Designing a nanobody against a Gordonia dioxygenase domain

An isoleucine on a helix, with an aspartate about a turn away, marks this site on the extradiol ring-cleavage dioxygenase class III enzyme subunit B domain-containing protein from Gordonia. Nearby lie strands and a loop bearing a histidine. The binder is a nanobody of 112 residues. All structures and binding effects described here are computed, and none is measured.

Target sequence: MLAQIAVIPSAPLLVPELAGPAATDTEPVRAAVLAAGNRLAQASGQWIAVGVGTGDHCAVSGDFGAYGVPVPIRLPHPSESTAPPPLSMLLAGWLAGQSRPQPSSVSPVIVDPETTPAAAGALGADLAAITASAEQNIGLLVVADGATALSPAAPGGGERASAWALQRRIDAAVAAVDPDGLSRLPVDECATEGVETRAAWQVLAGVLSSLPPMTSRVGYAAAPFGVGYTVATLQPVGTP

Starting binder: EVQLVESGGGLVQAGGSLRLSCVASGINANLDFAAWYRQPPGNERDWVATILFDIPVYADSVKGRFTVSRDNAKNTLYLQMNSLEPEDTATYYCWDRFRNIWGQGTLVTVSS

Predicted starting complex, target first:
Amino acid sequence: MLAQIAVIPSAPLLVPELAGPAATDTEPVRAAVLAAGNRLAQASGQWIAVGVGTGDHCAVSGDFGAYGVPVPIRLPHPSESTAPPPLSMLLAGWLAGQSRPQPSSVSPVIVDPETTPAAAGALGADLAAITASAEQNIGLLVVADGATALSPAAPGGGERASAWALQRRIDAAVAAVDPDGLSRLPVDECATEGVETRAAWQVLAGVLSSLPPMTSRVGYAAAPFGVGYTVATLQPVGTP
Amino acid sequence: EVQLVESGGGLVQAGGSLRLSCVASGINANLDFAAWYRQPPGNERDWVATILFDIPVYADSVKGRFTVSRDNAKNTLYLQMNSLEPEDTATYYCWDRFRNIWGQGTLVTVSS
């Protein structure tokens, strides 16, 4: 069965080595992410990770060298690919390595950023149908960011009310377990407000709309660096 | 660029067994999310089994008789078919869900 969902940001600053010693406010979002990873690991040793990226396969290992420090990660899954993991899968591998117990598999589902809402929803529905029918417990990790321009220091003229409006829609949908709220995120508005992981949100929408009722626990929802970061766990009703 | 080729079909008596293969060729030809479908003569394609990484799911009509599996080193998807019945007579197709590509099919005929 699909026993646990976790939602984390697609942000390199989650990795302590990449945040630098002067980073402010990375500790609260990192703590929430690590707690979500541990909850996912307690529910299942078999993870499916969903995130935006180019390509449809990746290697079972990689590192964060492109982001400044070659922090190694493992992404244990049946693959012969040599393609470097995209950022979303590097973060999935990093979180898996930080989680206790460590999952024995983390299977990457890489979603093209230009995937349509309907195609993303269909992929989510297919993932839900298969994982719900599995005899073993499966964990789903969704790696996704919110809107940009959420602080006065944000590039391109700083904070925008339209960016906050979009961020509040994302956070409300996650908190309420509202798949329609995620599936209806407009492609052009997401592009304008910097929700580059829109397709991953819409895969999550397809998953949620295809499952029995779930509850949401929001561990973090803020924009300390001008980007909306949401950390949540979603689980079947009646899960402790 | 990725192409799927099914094989292993043939004529078999009821109660017999066959193993179908689907070989994927091309760069990065992994079959991470793939399925078997079958088309009985004069009918539509019916879903048989799906595999998502290591997670198999089966149609009710084949549960306990058919097993889907993968060999990533050979880029091959298998369908082991046991206790075959005449109703299993069909052309069997391999489908790659991620790439949305189909093989040409392999014919299975189960005689009484």
């Amino acid at each position: 069965m699909l026993a646990q969902i976790a939602v984390i940001p697609s942000a390199p600053l989650l990795v302590p080595e990449l945040a630098g010693p002067a980073a402010t406010d990375t500790e609260p979002v990192r703590a929430a992410v690590l707690a979500a990873g541990n909850r996912l690991a307690q529910a299942s040793g078999q993870w499916i990770a969903v995130g935006v990226g180019t390509g449809d396969h990746c290697a079972v290992s990689g590192d964060f060298g492109a982001y400044g420090v070659p922090v190694p990660i493992r992404l244990p899954h049946p693959s012969e690919s040599t393609a470097p993991p995209p950022l979303s899968m590097l973060l999935a591998g990093w979180l898996a390595g930080q989680s206790r117990p460590q999952p024995s598999s983390v299977s990457p589902v890489i979603v093209d950023p230009e995937t349509t809402p309907a195609a993303a929803g269909a992929l989510g529905a297919d993932l839900a149908a298969i994982t719900a029918s599995a005899e073993q417990n499966i964990g789903l990790l969704v790696v996704a960011d919110g809107a940009t321009a959420l602080s006065p220091a944000a590039p391109g003229g700083g904070e925008r009310a339209s960016a906050w409006a979009l961020q509040r829609r994302i956070d409300a949908a996650v908190a309420a377990v509202d798949p329609d709220g995620l599936s209806r995120l407009p492609v052009d508005e997401c592009a304008t407000e910097g929700v580059e992981t829109r397709a991953a949100w819409q895969v999550l929408a397809g998953v949620l709309s295809s499952l029995p009722p779930m509850t949401s626990r929001v561990g973090y929802a803020a924009a300390p660096f001008g980007v909306g970061y949401t950390v949540a766990t979603l689980q079947p009703v009646g899960t402790p | 660029e990725v192409q799927l080729v099914e094989s292993g079909g043939g004529l078999v008596q009821a109660g017999g067994s066959l193993r179908l293969s689907c070989v994927a060729s091309g760069i990065n030809a992994n079959l991470d999310f793939a399925a078997w479908y079958r088309q009985p003569p004069g009918n539509e394609r019916d879903w048989v089994a799906t595999i998502l990484f290591d997670i198999p799911v089966y149609a009710d009509s084949v549960k306990g008789r058919f097993t889907v599996s993968r060999d990533n080193a050979k880029n091959t998807l298998y369908l082991q078919m046991n206790s075959l019945e005449p109703e299993d007579t069909a052309t069997y197709y391999c489908w790659d869900r991620f790439r949305n590509i189909w093989g040409q099919g392999t014919l299975v005929t189960v005689s009484s």

Residues are numbered sequentially along each chain, without an antibody numbering scheme, and mutations always refer to the binder. At the start, its CDR1 loop touches the target's histidine loop and helix, CDR2 spans helix and strands, and CDR3 forms salt bridges with the target's Asp56 and Asp126.

Does F33D strengthen binding to the target? No, predicted binding gets far weaker. The binder's Phe33, in CDR1, rests against Asp126 and Ile130 of the target helix, and with aspartate there the complex cannot be modelled reliably. A short, negative side chain probably suits neither the greasy isoleucine nor the like-charged aspartate. The starting design stays.

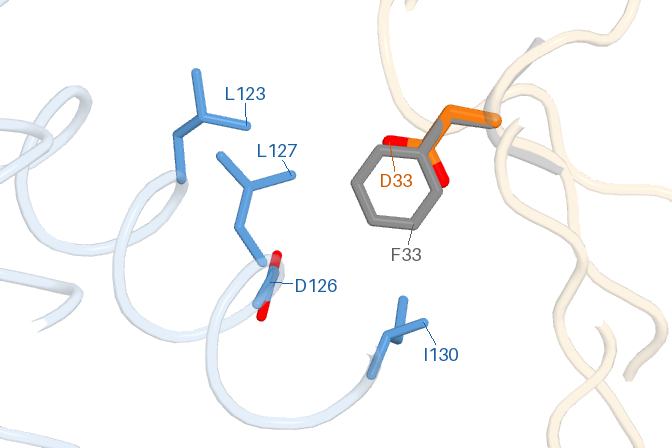
F33D, laid onto the earlier design's pose near the target's Asp126 and Ile130, with the old side chain gray, the new one orange and target residues blue. Dashes in these pictures mark polar contacts in a single prediction; only those that persist from model to model count as bonds in the text.

Would N30Y hurt how this binder sticks to the target? No, it is predicted to help. In CDR1, Asn30 touches the target's His57 and hydrogen-bonds to Ser79. Tyrosine gives up that bond but keeps the histidine contact and reaches Glu80 and Ser81. Its broad ring may cover these loops well enough to offset even the loss of hydrogen bonds from the binder's Asp32 and Arg99 to His57. N30Y is carried forward.

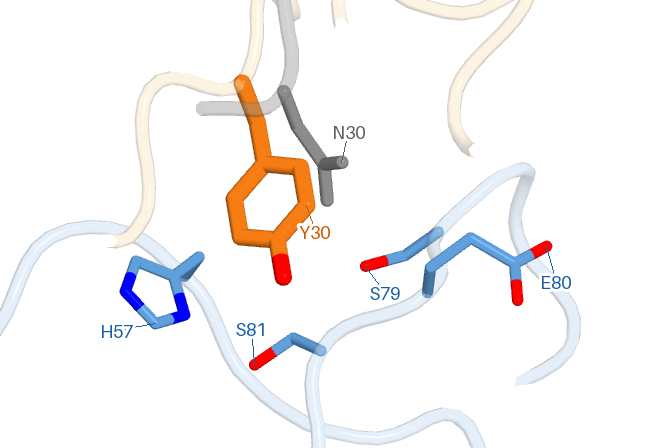
N30Y beside the target's His57, Ser79, Glu80 and Ser81.

After D32Y, how well does this binder bind? Less well than before, by prediction. Asp32 of CDR1 only grazes the target's Asp56, His57 and Pro78. Tyrosine settles against His57, but the binder's Leu52 leaves the target's Ile48, and framework Asn72 loses its hydrogen bond to the Pro78 backbone. The bulky ring may shift the binder, so the aspartate is kept.

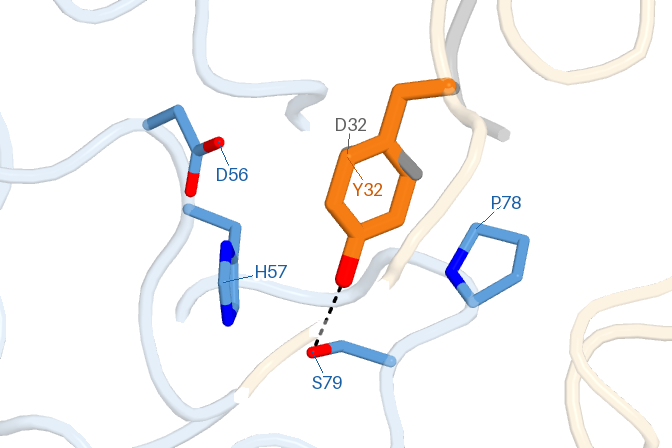
D32Y among the target's Asp56, His57, Pro78 and Ser79.

Would you expect I55R with F98L to help this binder engage the target? No, the pair is predicted to hinder it greatly. In CDR2, Ile55 touches the target's Ile138; arginine retains that contact, adds Ile130 and hydrogen-bonds to Gln46, Ser105 and Ser107. In CDR3, Phe98 touches the target's Val109 and Leu123, while leucine reaches only Leu123. The binder's Thr50 and Leu52 also lose helix contacts. New polar bonds may not repay disturbed nonpolar packing, though the blame cannot be divided. Both mutations are dropped.

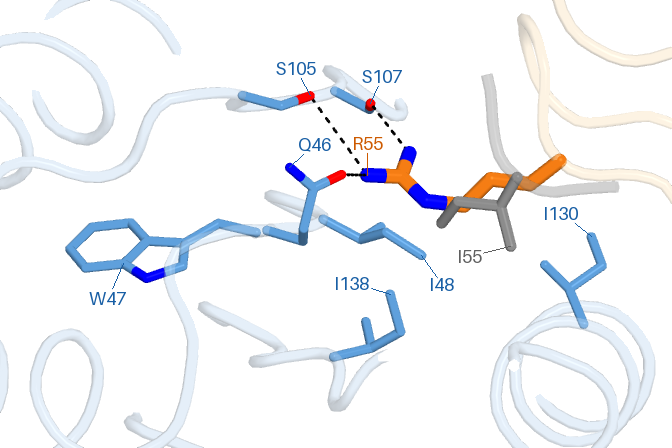
I55R with the target's Gln46, Ser105, Ser107, Ile130 and Ile138.

Does the F53M variant retain less affinity than the best design so far? Yes, its predicted affinity is much lower. Phe53 of CDR2 lies against the target's Pro78, Ser107 and Pro108. Methionine keeps these neighbors and adds His77, so its contacts alone do not explain the drop. Prolines often pair well with aromatic rings, and a flexible chain may be a poor substitute. Phe53 stays.

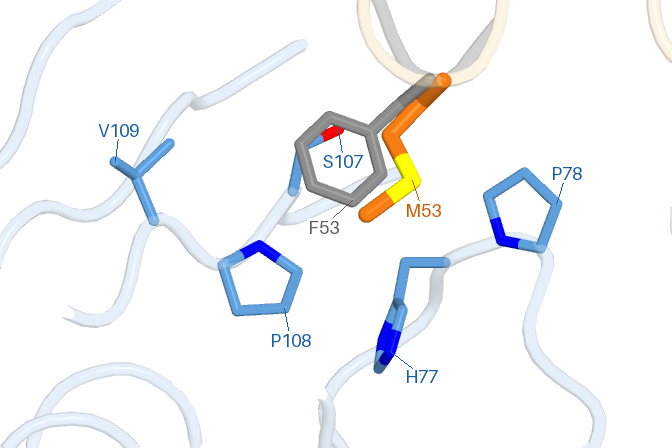
F53M near the target's His77, Pro78, Ser107 and Pro108.

Does I55V strengthen binding? No, the modelled binding gets weaker. The binder's Ile55 meets Ile138 on a target strand, whereas valine merely brushes it and the surrounding Gln46, Ile130, Ala134 and Gln136. Being one carbon smaller, valine probably falls short of this mostly nonpolar patch. The isoleucine is retained.

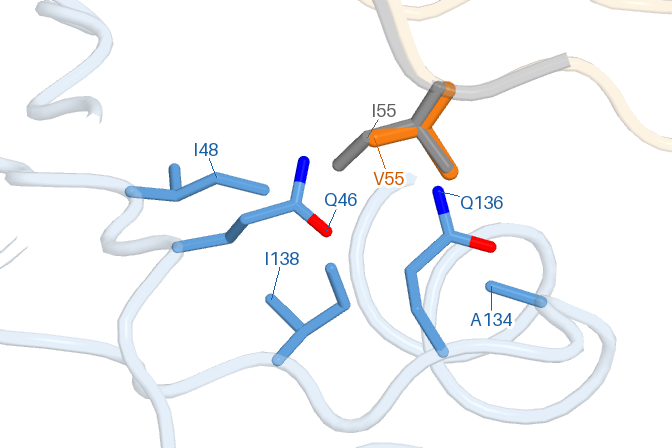
I55V near the target's Gln46, Ala134, Gln136 and Ile138.

Would F33L with F98P hurt how this binder sticks? Yes, it is predicted to hurt badly. The binder's Phe33 covers the target's Asp126, Leu127 and Ile130, but leucine only skims Leu123 and Ile130. Proline at binder position 98 gives up the target's Val109 and Leu123 for a faint touch on Asp56. Removing both rings plausibly hollows out the interface, and proline may also bend CDR3, but their effects are not separated. Neither is kept.

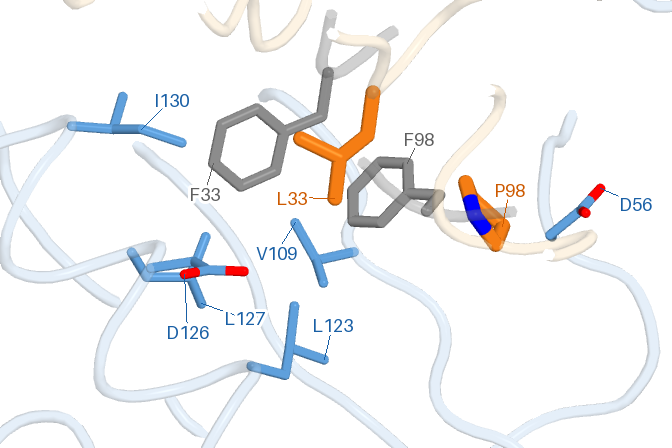
F33L and F98P with the target's Asp56, Val109, Leu123, Asp126, Leu127 and Ile130.

After Y30L and V57I, how well does this binder bind? Far less well, according to the prediction. Leucine at binder position 30 keeps the target's His57 and Ser81 but misses Glu80, which tyrosine reaches. In CDR2, isoleucine touches the same target residues as Val57 does, Ile130 and Ser133. Reduced loop coverage could be responsible, but so could crowding at the helix. Both mutations are discarded.

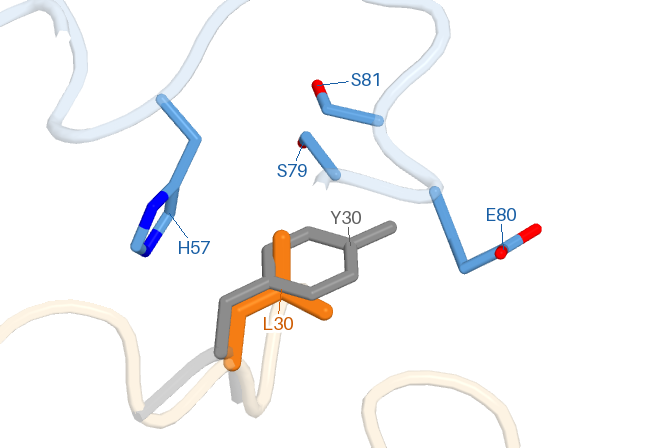
Y30L beside the target's His57, Ser79, Glu80 and Ser81.

Would you expect F33T to help this binder engage the target? No, it is expected to hinder engagement severely. With threonine replacing the binder's ring against the target's Asp126, Leu127 and Ile130, no dependable binding arrangement emerges. Threonine is uncharged, which suggests that the earlier trouble with aspartate involves lost nonpolar bulk and not just repulsion. Phe33 remains.

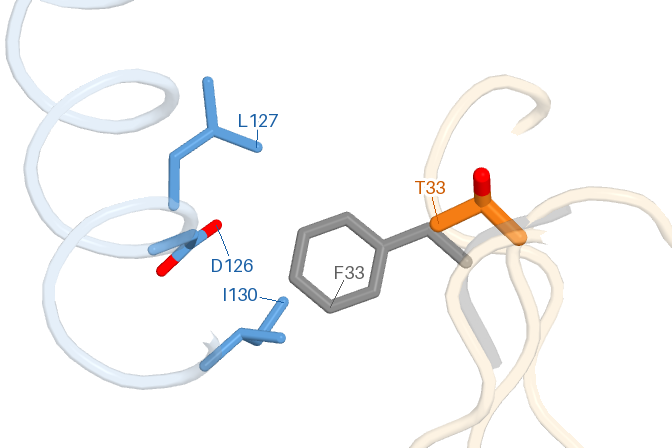
F33T with the target's Asp126, Leu127 and Ile130.

Does the F53W variant retain less affinity than the best design so far? Yes, far less is predicted. Tryptophan keeps phenylalanine's contacts with the target's Pro78, Ser107 and Pro108, adds His77 and Ser79, and hydrogen-bonds to the Pro108 backbone. However, the binder's Tyr30 loses the target's Glu80, and its Leu52 loses Leu127. The double ring may be too large to fit without displacing other parts of the binder. It is not adopted.

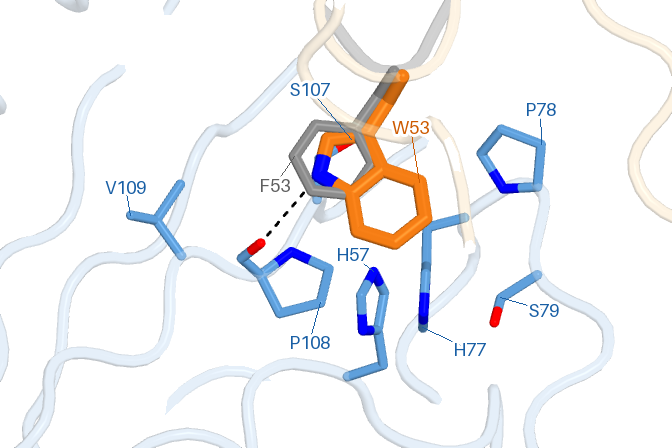
F53W among the target's His77, Pro78, Ser79, Ser107 and Pro108.

Does L52I with R97K strengthen binding? No, computed binding is much weaker, and the variant cannot be placed on the target with confidence. Beforehand, Leu52 of CDR2 nestles among the target's Ile48, Leu127 and Ile130, while Arg97 of CDR3 touches Leu123 and forms a salt bridge with Asp126. Isoleucine branches nearer the backbone, and lysine lacks arginine's broad charged head, so either could spoil a close fit. Both original residues stay.

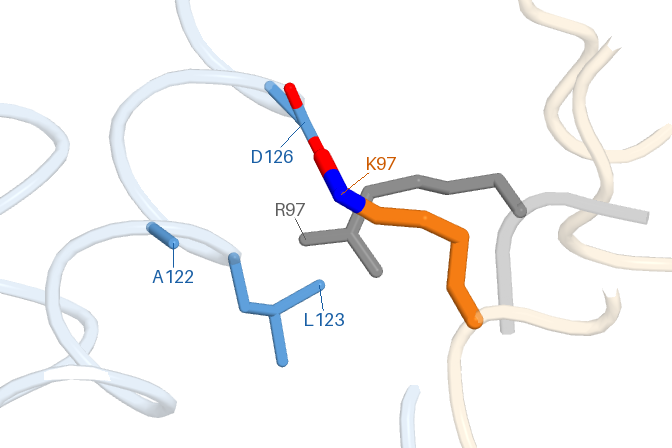
R97K near the target's Ala122, Leu123 and Asp126.

Would F33Y hurt how this binder sticks? No, the prediction shows no real effect. Like the binder's Phe33, tyrosine lies against the target's Leu127 and Ile130, although it loses Asp126. Elsewhere, the binder's Asp32 regains its hydrogen bond to the target's His57 while its Ile55 leaves Ile138. Keeping an aromatic ring seems sufficient, with no net benefit from the hydroxyl. The best design so far is unchanged.

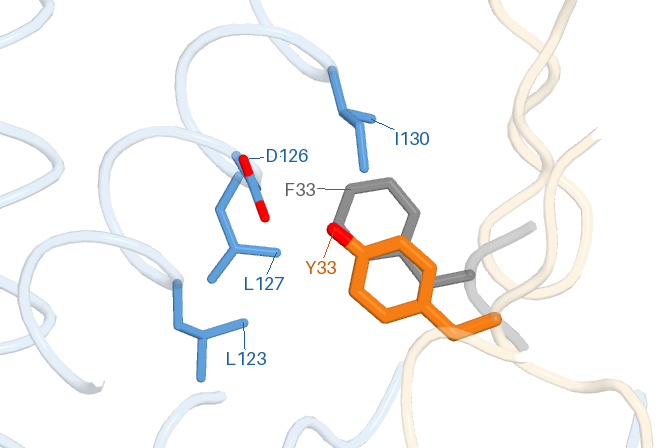
F33Y against the target's Leu123, Asp126, Leu127 and Ile130.

After F33W and F53Y, how well does this binder bind? Better than before, in the prediction. Trp33 keeps the target's Asp126, Leu127 and Ile130 and extends to Val109 and Leu123. Tyr53 keeps Pro78, Ser107 and Pro108, adds His77 and hydrogen-bonds to the Pro108 backbone. The binder's Asp32 also bonds to the target's His57 and Ser79. Wider helix coverage and a hydrogen bond from a modestly sized ring could both contribute, but neither mutation is tested alone. Both are carried forward.

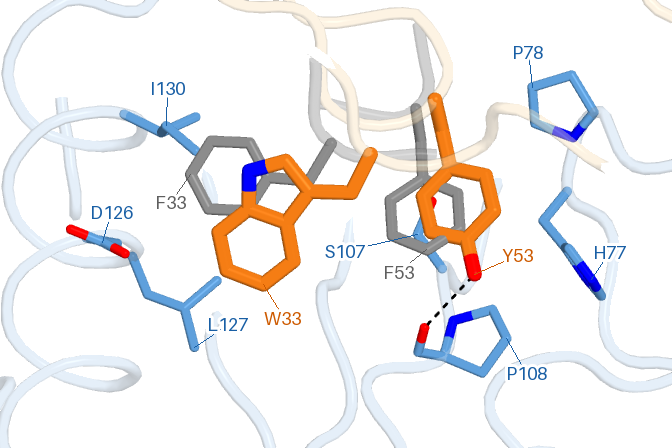
F33W and F53Y with the target's His77, Pro78, Ser107, Pro108, Asp126, Leu127 and Ile130.

Would you expect D32Y to help engagement in this new setting? No, it is predicted to hinder it. The binder's Asp32 now hydrogen-bonds to the target's His57 and Ser79, and tyrosine loses both bonds while still touching the histidine. The binder's Arg99 gains a salt bridge with the target's Asp56, but framework Arg70 loses its bond to the Pro78 backbone. In both settings, then, the ring seems to disturb the framework's hold on that loop. Asp32 stays.

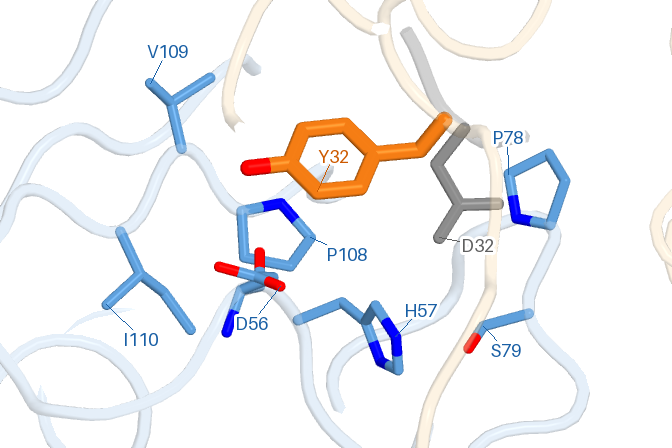
D32Y near the target's Asp56, His57, Pro78 and Ser79.

Does the P56K variant retain less affinity than the best design so far? No, it is predicted to hold more. Neither proline nor lysine at this CDR2 position makes lasting contact with the target. Next to it, however, the binder's Asp54 gains a hydrogen bond to the target's Ser105, and its Val57 reaches Ala134. The effect is probably indirect, perhaps because removing proline lets the loop settle differently. P56K is kept.

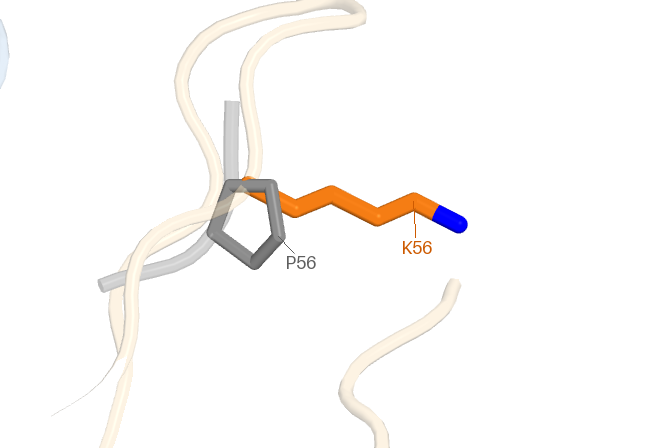
P56K, with no target residue close enough to be drawn.

The best design overall carries N30Y, F33W, F53Y and P56K. It is predicted to bind far better than the starting design, and its interface is modelled with confidence.

Final binder: EVQLVESGGGLVQAGGSLRLSCVASGINAYLDWAAWYRQPPGNERDWVATILYDIKVYADSVKGRFTVSRDNAKNTLYLQMNSLEPEDTATYYCWDRFRNIWGQGTLVTVSS

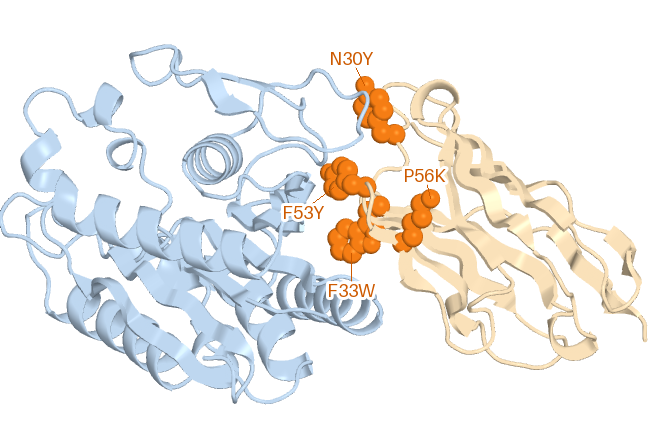
The whole final complex, with the target pale blue, the binder pale orange and side chains that differ from the start as orange spheres.

The predictions favor an aromatic ring at binder position 33, covering the target helix from Leu123 to Ile130. Phenylalanine and tyrosine fare alike, and tryptophan works in combination with Tyr53. Around it, the favored design keeps nonpolar Leu52, Ile55 and Val57 against the patch formed by the target's Ile48, Ile130, Ala134 and Ile138, with Arg97 paired to the target's Asp126. Binder position 53 suits a single aromatic ring against the target's Pro78 and Pro108. Facing the target's His57, the predictions favor Tyr30 and the small, polar Asp32, with Phe98 retained nearby. At binder position 56, they prefer lysine to proline despite the lack of direct contact.

They argue against small or acidic side chains at binder position 33, methionine or tryptophan at 53, tyrosine at 32 and valine at 55. The pairs I55R with F98L, F33L with F98P, Y30L with V57I, and L52I with R97K are also disfavored. On this target, an added contact appears useful only when the surrounding fit can accommodate it.